# Reshaping a nanobody against an acyl carrier protein

The target was an acyl carrier protein from Bacillota, or possibly one domain of it. The starting binder was a 112-residue nanobody whose position on the target could not be predicted reliably.

Target sequence: MFLKLTEQEMTHLRAFLDASEDCEALSEREYVADLYDLDAPLSLDLVFCEEGVRIDGACLLGYDDEMQGYYIDRPVTVAEVVRRALAEAGALPGGA

Starting nanobody: EVQLVESGGGLVQAGGSLRLSCVASGIISSTRSMAWYRQPPGNERDWVATILRGRIGYADSVKGRFTVSRDNAKNTLYLQMNSLEPEDTATYYCWDSYNDIWGQGTLVTVSS

Co-folded model of the target and the binder:
């Protein structure tokens, strides 16, 4: 799925991802991101493109106390859910 | 450019097992999210299982009975289905979230 972003939004997002200890650049354009500080934690694979980001994978995370680890609770199939999560995390300007 | 082809479906008795395969044409990276969905007759598609990097998740209805796995060298996603029940009867689809594409589906029928 694809999330259309302005250049300003992409610049802000990249800065957020570069600063986060829970995110990792795999290449100049490819990032993996675990967003834990949300009402619903999210794991993302994304690729920066000219007009936004391509979401290669998005899943809501659950936490298993017995295993002391995160697991995939369910997939995210709607790009707007990803946009709202990014905004909630402070990864997009304005937070709207 | 990328195509998904499911196989391995068929008729099986309750309690039986099947292994589904989904072969992708093109390059699949280890960072790609791939999933299995199923569509029971007359119903919407339901999520079954997902691999995202090293994370795996299952729908509650299949936990402990189904196992998803991936062979990146063969560009293949697998679904091992054990202890099959009549409620597992559905067309099973492979999904590639990167390209937002679905395979043609493979029919699984579980008889009592």
């Amino acid at each position: 799925m694809f999330l259309k972003l302005t250049e300003q939004e992409m610049t802000h997002l990249r800065a957020f991802l570069d600063a986060s200890e829970d995110c990792e650049a795999l290449s100049e354009r490819e990032y993996v991101a675990d967003l834990y500080d949300l009402d619903a934690p999210l794991s993302l694979d994304l690729v920066f493109c000219e007009e936004g980001v391509r979401i290669d994978g998005a899943c809501l995370l659950g936490y298993d106390d017995e295993m002391q680890g995160y697991y995939i609770d369910r997939p995210v199939t709607v790009a707007e859910v990803v946009r709202r999560a990014l905004a909630e995390a402070g990864a997009l300007p304005g937070g709207a | 450019e990328v195509q998904l082809v499911e196989s391995g479906g068929g008729l099986v008795q309750a309690g039986g097992s099947l292994r589904l395969s989904c072969v992708a044409s093109g390059i699949i990276s280890s960072t790609r999210s791939m999933a299995w969905y199923r569509q029971p007759p007359g119903n919407e598609r339901d999520w079954v299982a997902t691999i995202l990097r090293g994370r795996i998740g299952y729908a509650d209805s299949v936990k402990g009975r189904f196992t998803v796995s991936r062979d990146n060298a063969k560009n293949t996603l697998y679904l091992q289905m054990n202890s099959l029940e009549p409620e597992d009867t559905a067309t099973y689809y492979c999904w590639d979230s990167y390209n937002d594409i679905w395979g043609q589906g493979t029919l699984v029928t579980v008889s009592s």

All structures and effects described here came from computation, with nothing measured in the lab. Residues are numbered sequentially along each chain, not by an antibody scheme. In each trial, a script made substitutions in the incumbent, the best design so far. Substitutions always refer to the binder, whose variable loops are CDR1, CDR2 and CDR3.

## Trial 1: I56E/S97L/Y98R

I56E/S97L/Y98R ranked far better than the start and became the incumbent. The nanobody now had a defined position. In CDR3, L97 and R98 formed backbone hydrogen bonds with target M1, and the leucine lay against target M1, D56, G57 and A58. R98 made a salt bridge with target D56, despite the nearby positive charge of target R54. In CDR2, the backbone of E56 paired with that of target I72.

Leucine offers more nonpolar surface than serine, and arginine can complement an aspartate. Either may have helped, but no substitution was tested alone.

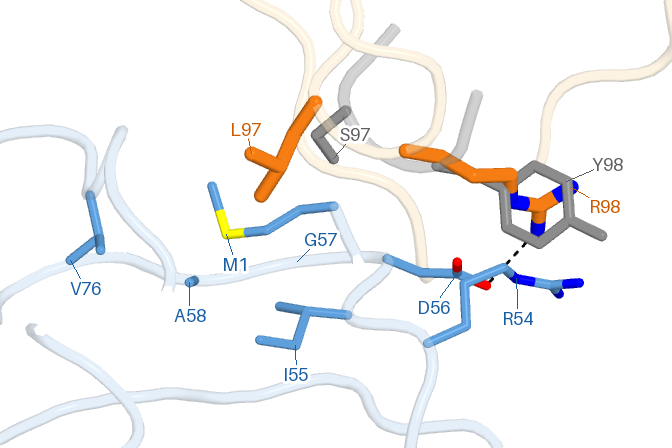
S97L and Y98R near target M1 and R54 to A58, with old side chains gray, new ones orange and target residues blue. Dashes in these pictures mark polar contacts in a single prediction; the description keeps to bonds found in a majority of the models.

## Trial 2: S33T/G54N/N99D

The predicted effect of S33T/G54N/N99D was positive, and all three substitutions were carried forward. In CDR1, T33 kept the serine's hydrogen bonds to the backbone of target D56 and A58 and added packing against target G57 and C59. Threonine retains a hydroxyl while adding a methyl group, a plausible but unisolated source of the gain.

Binder position 54 still had no lasting contact, and position 99 only grazed target M1. Elsewhere, binder T50 gained packing with target P75 and binder R53 with target D45, while binder R98 lost its salt bridge.

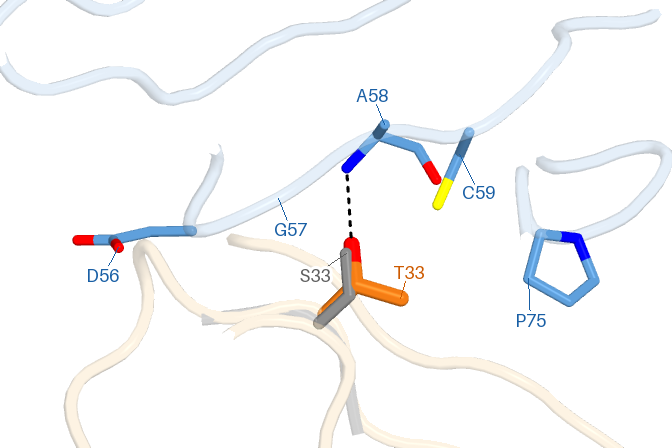
S33T beside target D56, G57, A58 and C59.

## Trial 3: L52K/E56L/R98Y

L52K/E56L/R98Y ranked far lower, so the incumbent stayed. The variant could not be placed reliably, leaving only the old contacts to reason from. Binder L52 had rested on target G57 and C59, an uncharged patch that may accommodate lysine poorly. R98Y also removed a positive charge beside target D56, while position 56 of the binder had interacted through its backbone.

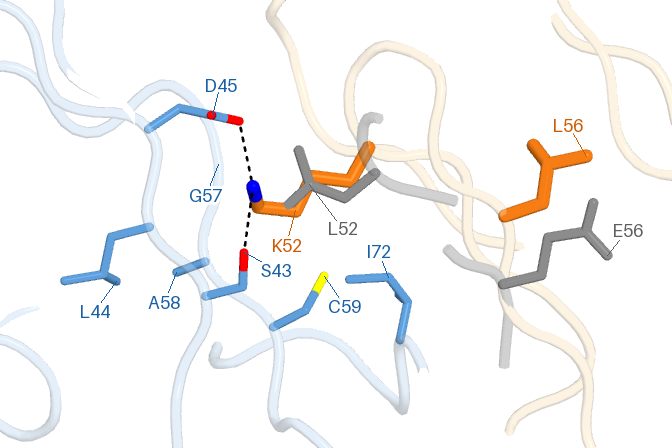
L52K and E56L with target G57, C59 and I72.

## Trial 4: R32F/L97F/D99R

R32F/L97F/D99R was predicted to destabilize the complex greatly and was dropped. Binder F97 covered the leucine's partners, target M1, I55 and A58, plus D56 and G57, and binder R98 regained its salt bridge. However, binder T33 lost its hydrogen bonds, binder T31 left target D45, and positions 32 and 99 lost their faint contacts. The larger ring may have been accommodated at the expense of CDR1.

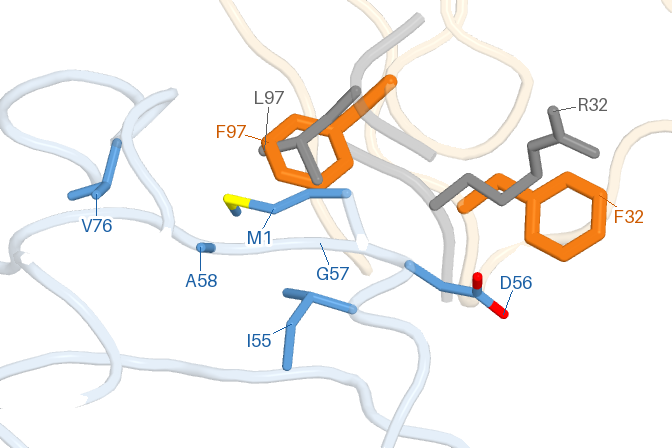
L97F and R32F with target M1 and I55 to A58.

## Trial 5: E56L/R98Y/D99N

E56L/R98Y/D99N ranked far worse than the incumbent. No dependable binding position emerged. Binder R98 had lain along target R54 and D56, whereas binder D99 had hardly reached the target. E56L and R98Y also appeared in trial 3, which casts suspicion on that pair without distinguishing between them.

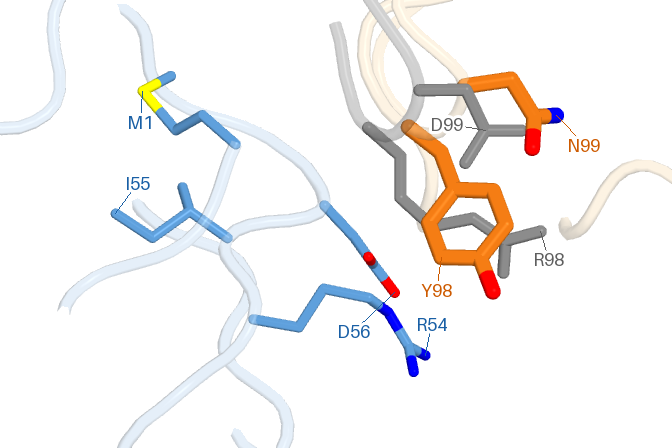
R98Y and D99N near target M1, R54 and D56.

## Trial 6: G57D

On its own, G57D had a strongly negative predicted effect and was not kept. The binder's glycine had brushed target I72, while the aspartate brushed target L60, G69 and Y71, and the nanobody shifted. New contacts formed, including a hydrogen bond from binder Y37 to the backbone of target I72, but binder T31, T33 and W47 lost packing with target D45, C59 and D73, respectively. Glycine's small size or backbone flexibility probably mattered here.

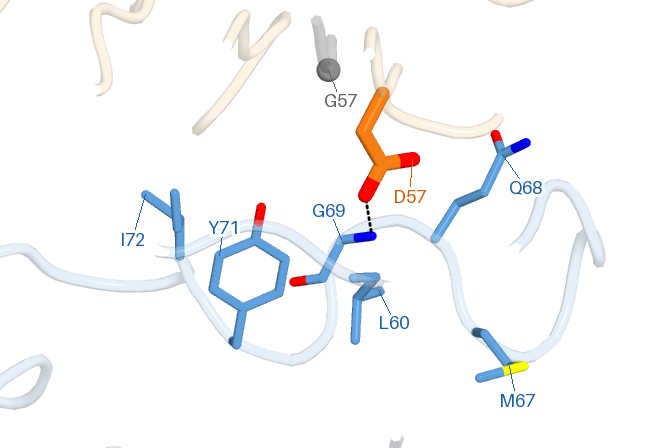
G57D among target L60, G69, Y71 and I72.

## Trial 7: T31I/E56Y/W95I

T31I/E56Y/W95I ranked much lower and was discarded. Binder Y56 preserved the backbone bond with target I72, showing that this bond did not require glutamate. But binder I31 no longer reached target D45, and I95 lost the tryptophan's contact with target T77, perhaps because it was too short. The binder's unchanged T33 also lost its hydrogen bonds.

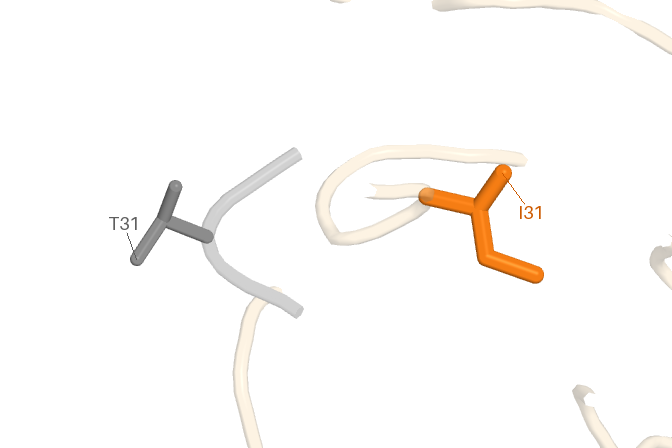
T31I, with the old binder laid onto the new pose and no target residue close enough to draw.

## Trial 8: T33S/Y58N/R98K

The predicted effect of T33S/Y58N/R98K was strongly negative, leaving the incumbent in place. Binder S33 kept the backbone pairing with target D56 but lost the packing on target C59 and the hydrogen bond to target A58, consistent with a useful role for threonine's methyl group. Binder K98 reproduced the arginine's contacts, and N58 lost the tyrosine's light touch on target I72. These modest changes did not fully explain so large a drop.

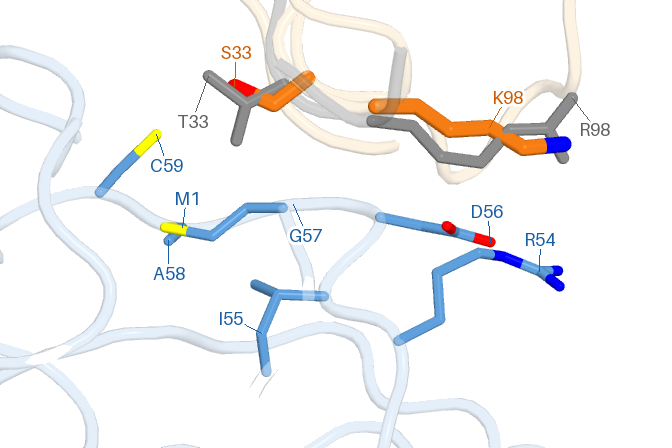
R98K and T33S with target M1, R54, D56 and C59.

## Trial 9: I51L/R53N/L97N

I51L/R53N/L97N was predicted to destabilize the complex substantially and was set aside. Binder R53 had formed salt bridges with target D34 and D45, which a short, neutral asparagine could not replace. Binder N97 lay against target D56 and G57, giving up the leucine's contacts with target M1, I55 and A58. Position 51 lost only a marginal contact, so the losses of charge pairing and nonpolar packing were the likelier causes.

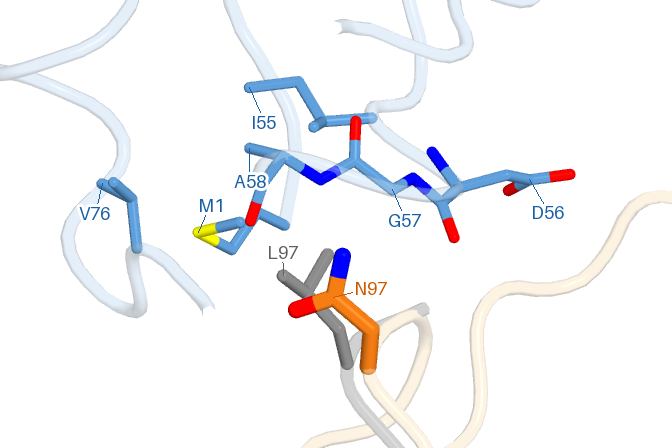
L97N beside target M1 and I55 to A58.

## Trial 10: T33A/I51L/R53L

T33A/I51L/R53L ranked far below the incumbent. Binder L53 still rested on target V32 but made no salt bridges, suggesting that packing alone could not replace the arginine's charge. Binder A33 only skimmed target D56 and G57, without the threonine's hydrogen bonds, and L51 had no lasting contact. Nearby, binder R55 lost its hydrogen bond to target Y36 and its packing with target L61.

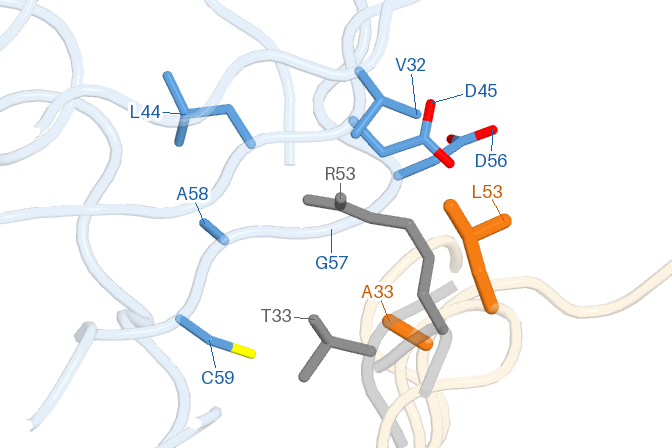
R53L and T33A with target V32, D45, D56 and G57.

## Trial 11: R55K/L97F/D99Y

R55K/L97F/D99Y ranked much worse and was rejected. Binder K55 kept the salt bridge with target D34 but lost the hydrogen bonds to target Y36 and the Y70 backbone, along with packing on target L61. Lysine has arginine's charge without its broad hydrogen-bonding head. Binder Y99 made no steady contact. As in trial 4, L97F came with the loss of binder T33's hydrogen bonds, strengthening the suspicion that the ring disturbed CDR1.

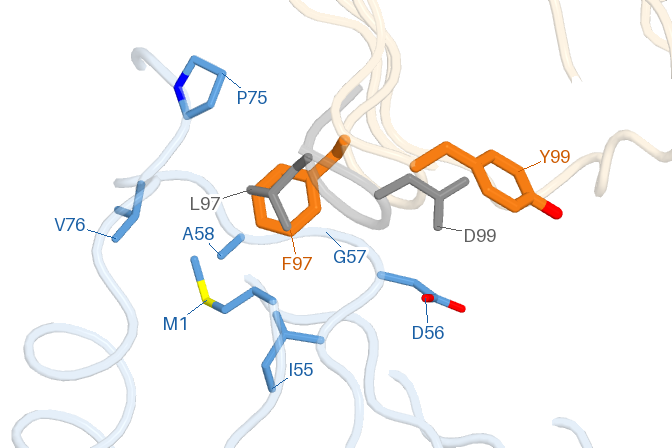
L97F and D99Y with target M1 and I55 to A58.

## Trial 12: T31E/R55G/E56S

For T31E/R55G/E56S, the predicted effect was large and negative, and the incumbent remained. The variant's placement was too uncertain to assign contacts. R55G removed a side chain that had engaged target D34, Y36, L61, Y70 and I72. T31E put a negative charge where threonine had touched target D45, so repulsion may have contributed too.

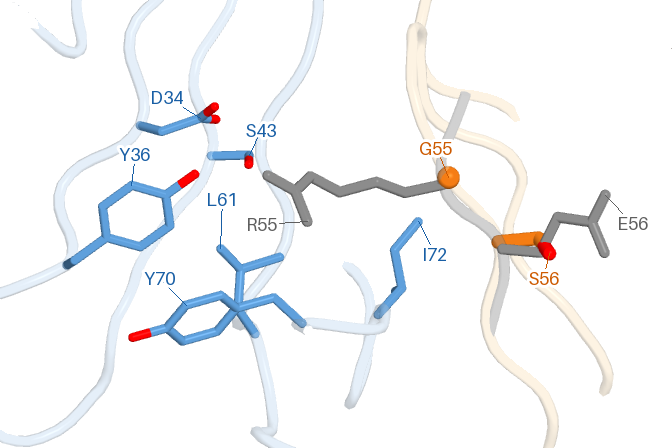
R55G and E56S, with the variant laid onto the earlier design's pose, near target D34, Y36, Y70 and I72.

## Trial 13: L52F/G57D/D99E

L52F/G57D/D99E ranked far lower and was not adopted. The nanobody had no convincing position on the target. G57D had already been damaging alone and may account for much of this result. A bulkier side chain at binder position 52 could also have crowded target G57 and C59.

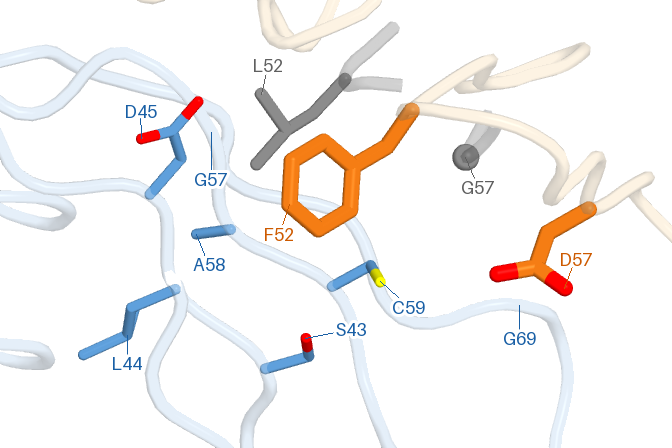
L52F and G57D with target G57, A58, C59 and G69.

## Trial 14: R32E/G57R/L97I

R32E/G57R/L97I was predicted to destabilize the complex severely and was dropped. With no trustworthy arrangement to inspect, the cause stayed open. R32E placed an acid near target D56, G57R replaced the binder's sensitive glycine with a long side chain, and L97I changed the branching of the residue against target M1, I55 and A58.

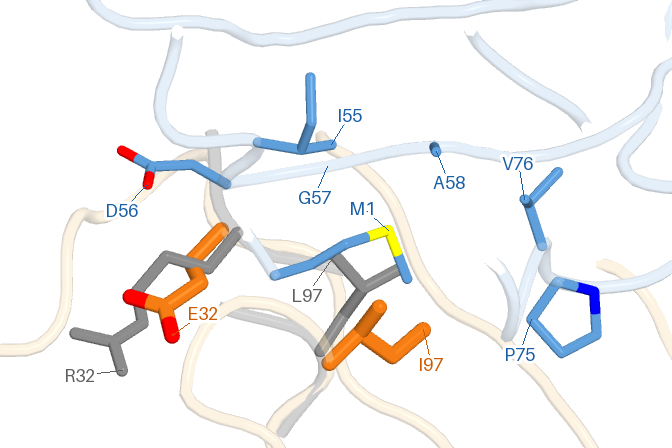
L97I and R32E, with the variant laid onto the earlier design's pose, near target M1, I55, D56 and A58.

## Trial 15: L97R

L97R alone ranked far worse than the incumbent. This substitution was enough to leave the nanobody without a reliable placement. The leucine had sat against nonpolar target M1, I55 and A58, where a long, charged side chain would probably fit poorly and be costly to bury.

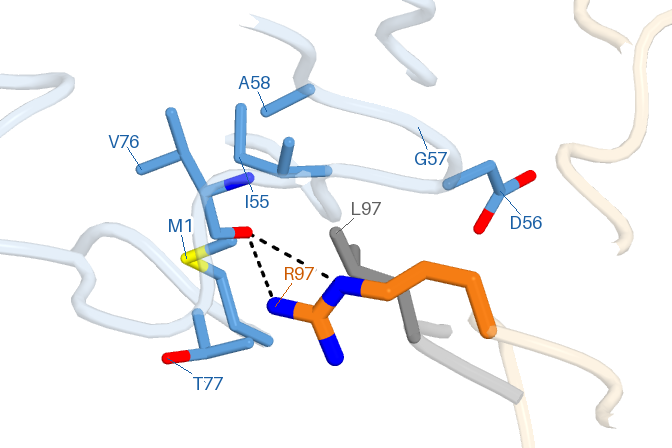
L97R with target M1, I55 and A58.

## Trial 16: L52A

L52A ranked better and became the incumbent. The binder's leucine had pressed against target G57 and C59, whereas the alanine only grazed target C59 and I72. Meanwhile, binder L97 gained packing against target G57. The improvement belonged to this substitution, although the contacts did not clearly explain it. A smaller side chain may have let its neighbors settle, which would fit the poor rankings of the variants containing L52K or L52F.

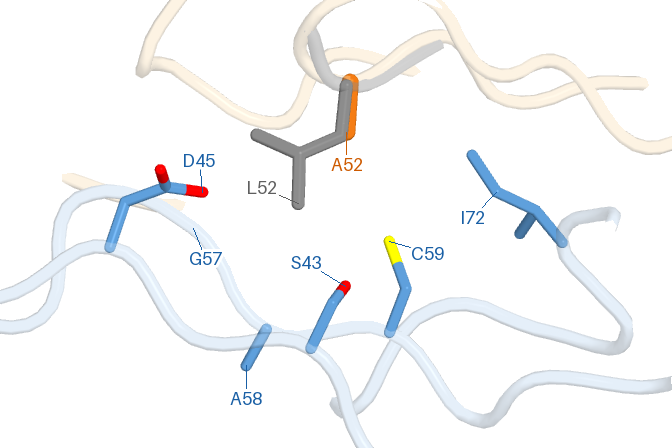
L52A beside target G57, C59 and I72.

## The design with S33T/L52A/G54N/I56E/S97L/Y98R/N99D

The best design combined the substitutions from trials 1, 2 and 16. It ranked far better than the start and had a confidently predicted interface.

Final nanobody: EVQLVESGGGLVQAGGSLRLSCVASGIISSTRTMAWYRQPPGNERDWVATIARNREGYADSVKGRFTVSRDNAKNTLYLQMNSLEPEDTATYYCWDLRDDIWGQGTLVTVSS

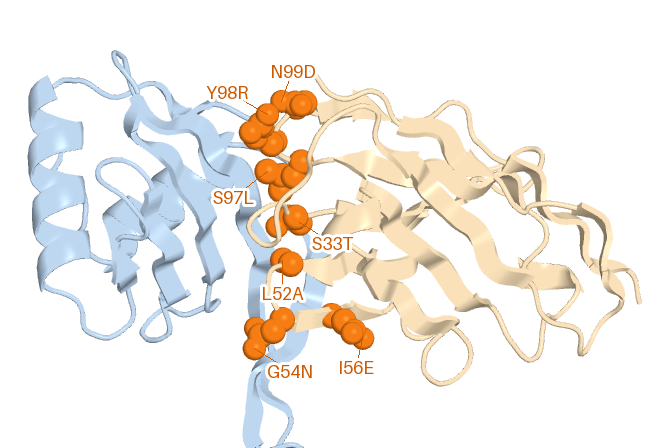
The whole final complex, with the target pale blue, the binder pale orange and side chains that differ from the start as orange spheres.

## What this target wants from a binder

The predictions favored backbone hydrogen bonding across a site made mostly of strands, pairing binder T33 with target D56, binder E56 with target I72, and binder R98 with target M1. Among the binder's side chains, they favored threonine at 33 against target G57 and C59, and leucine at 97 against target M1, I55, G57 and A58. Binder W47, T50 and W95 added packing along the target's I72 to T77 stretch, and binder T31 met target D45.

The favored designs also carried arginines at binder positions 53 and 55. The first paired with target D34 and D45, while the second joined target D34 and hydrogen-bonded to target Y36. These preferences, like that for threonine, were inferred from combined substitutions.

Single substitutions gave the clearest guidance: the predictions favored alanine over leucine at binder position 52, glycine over aspartate at 57, and leucine over arginine at 97. More tentatively, they argued against bulk in general at 52 or 57, polar or aromatic residues at 97, and replacing either CDR2 arginine.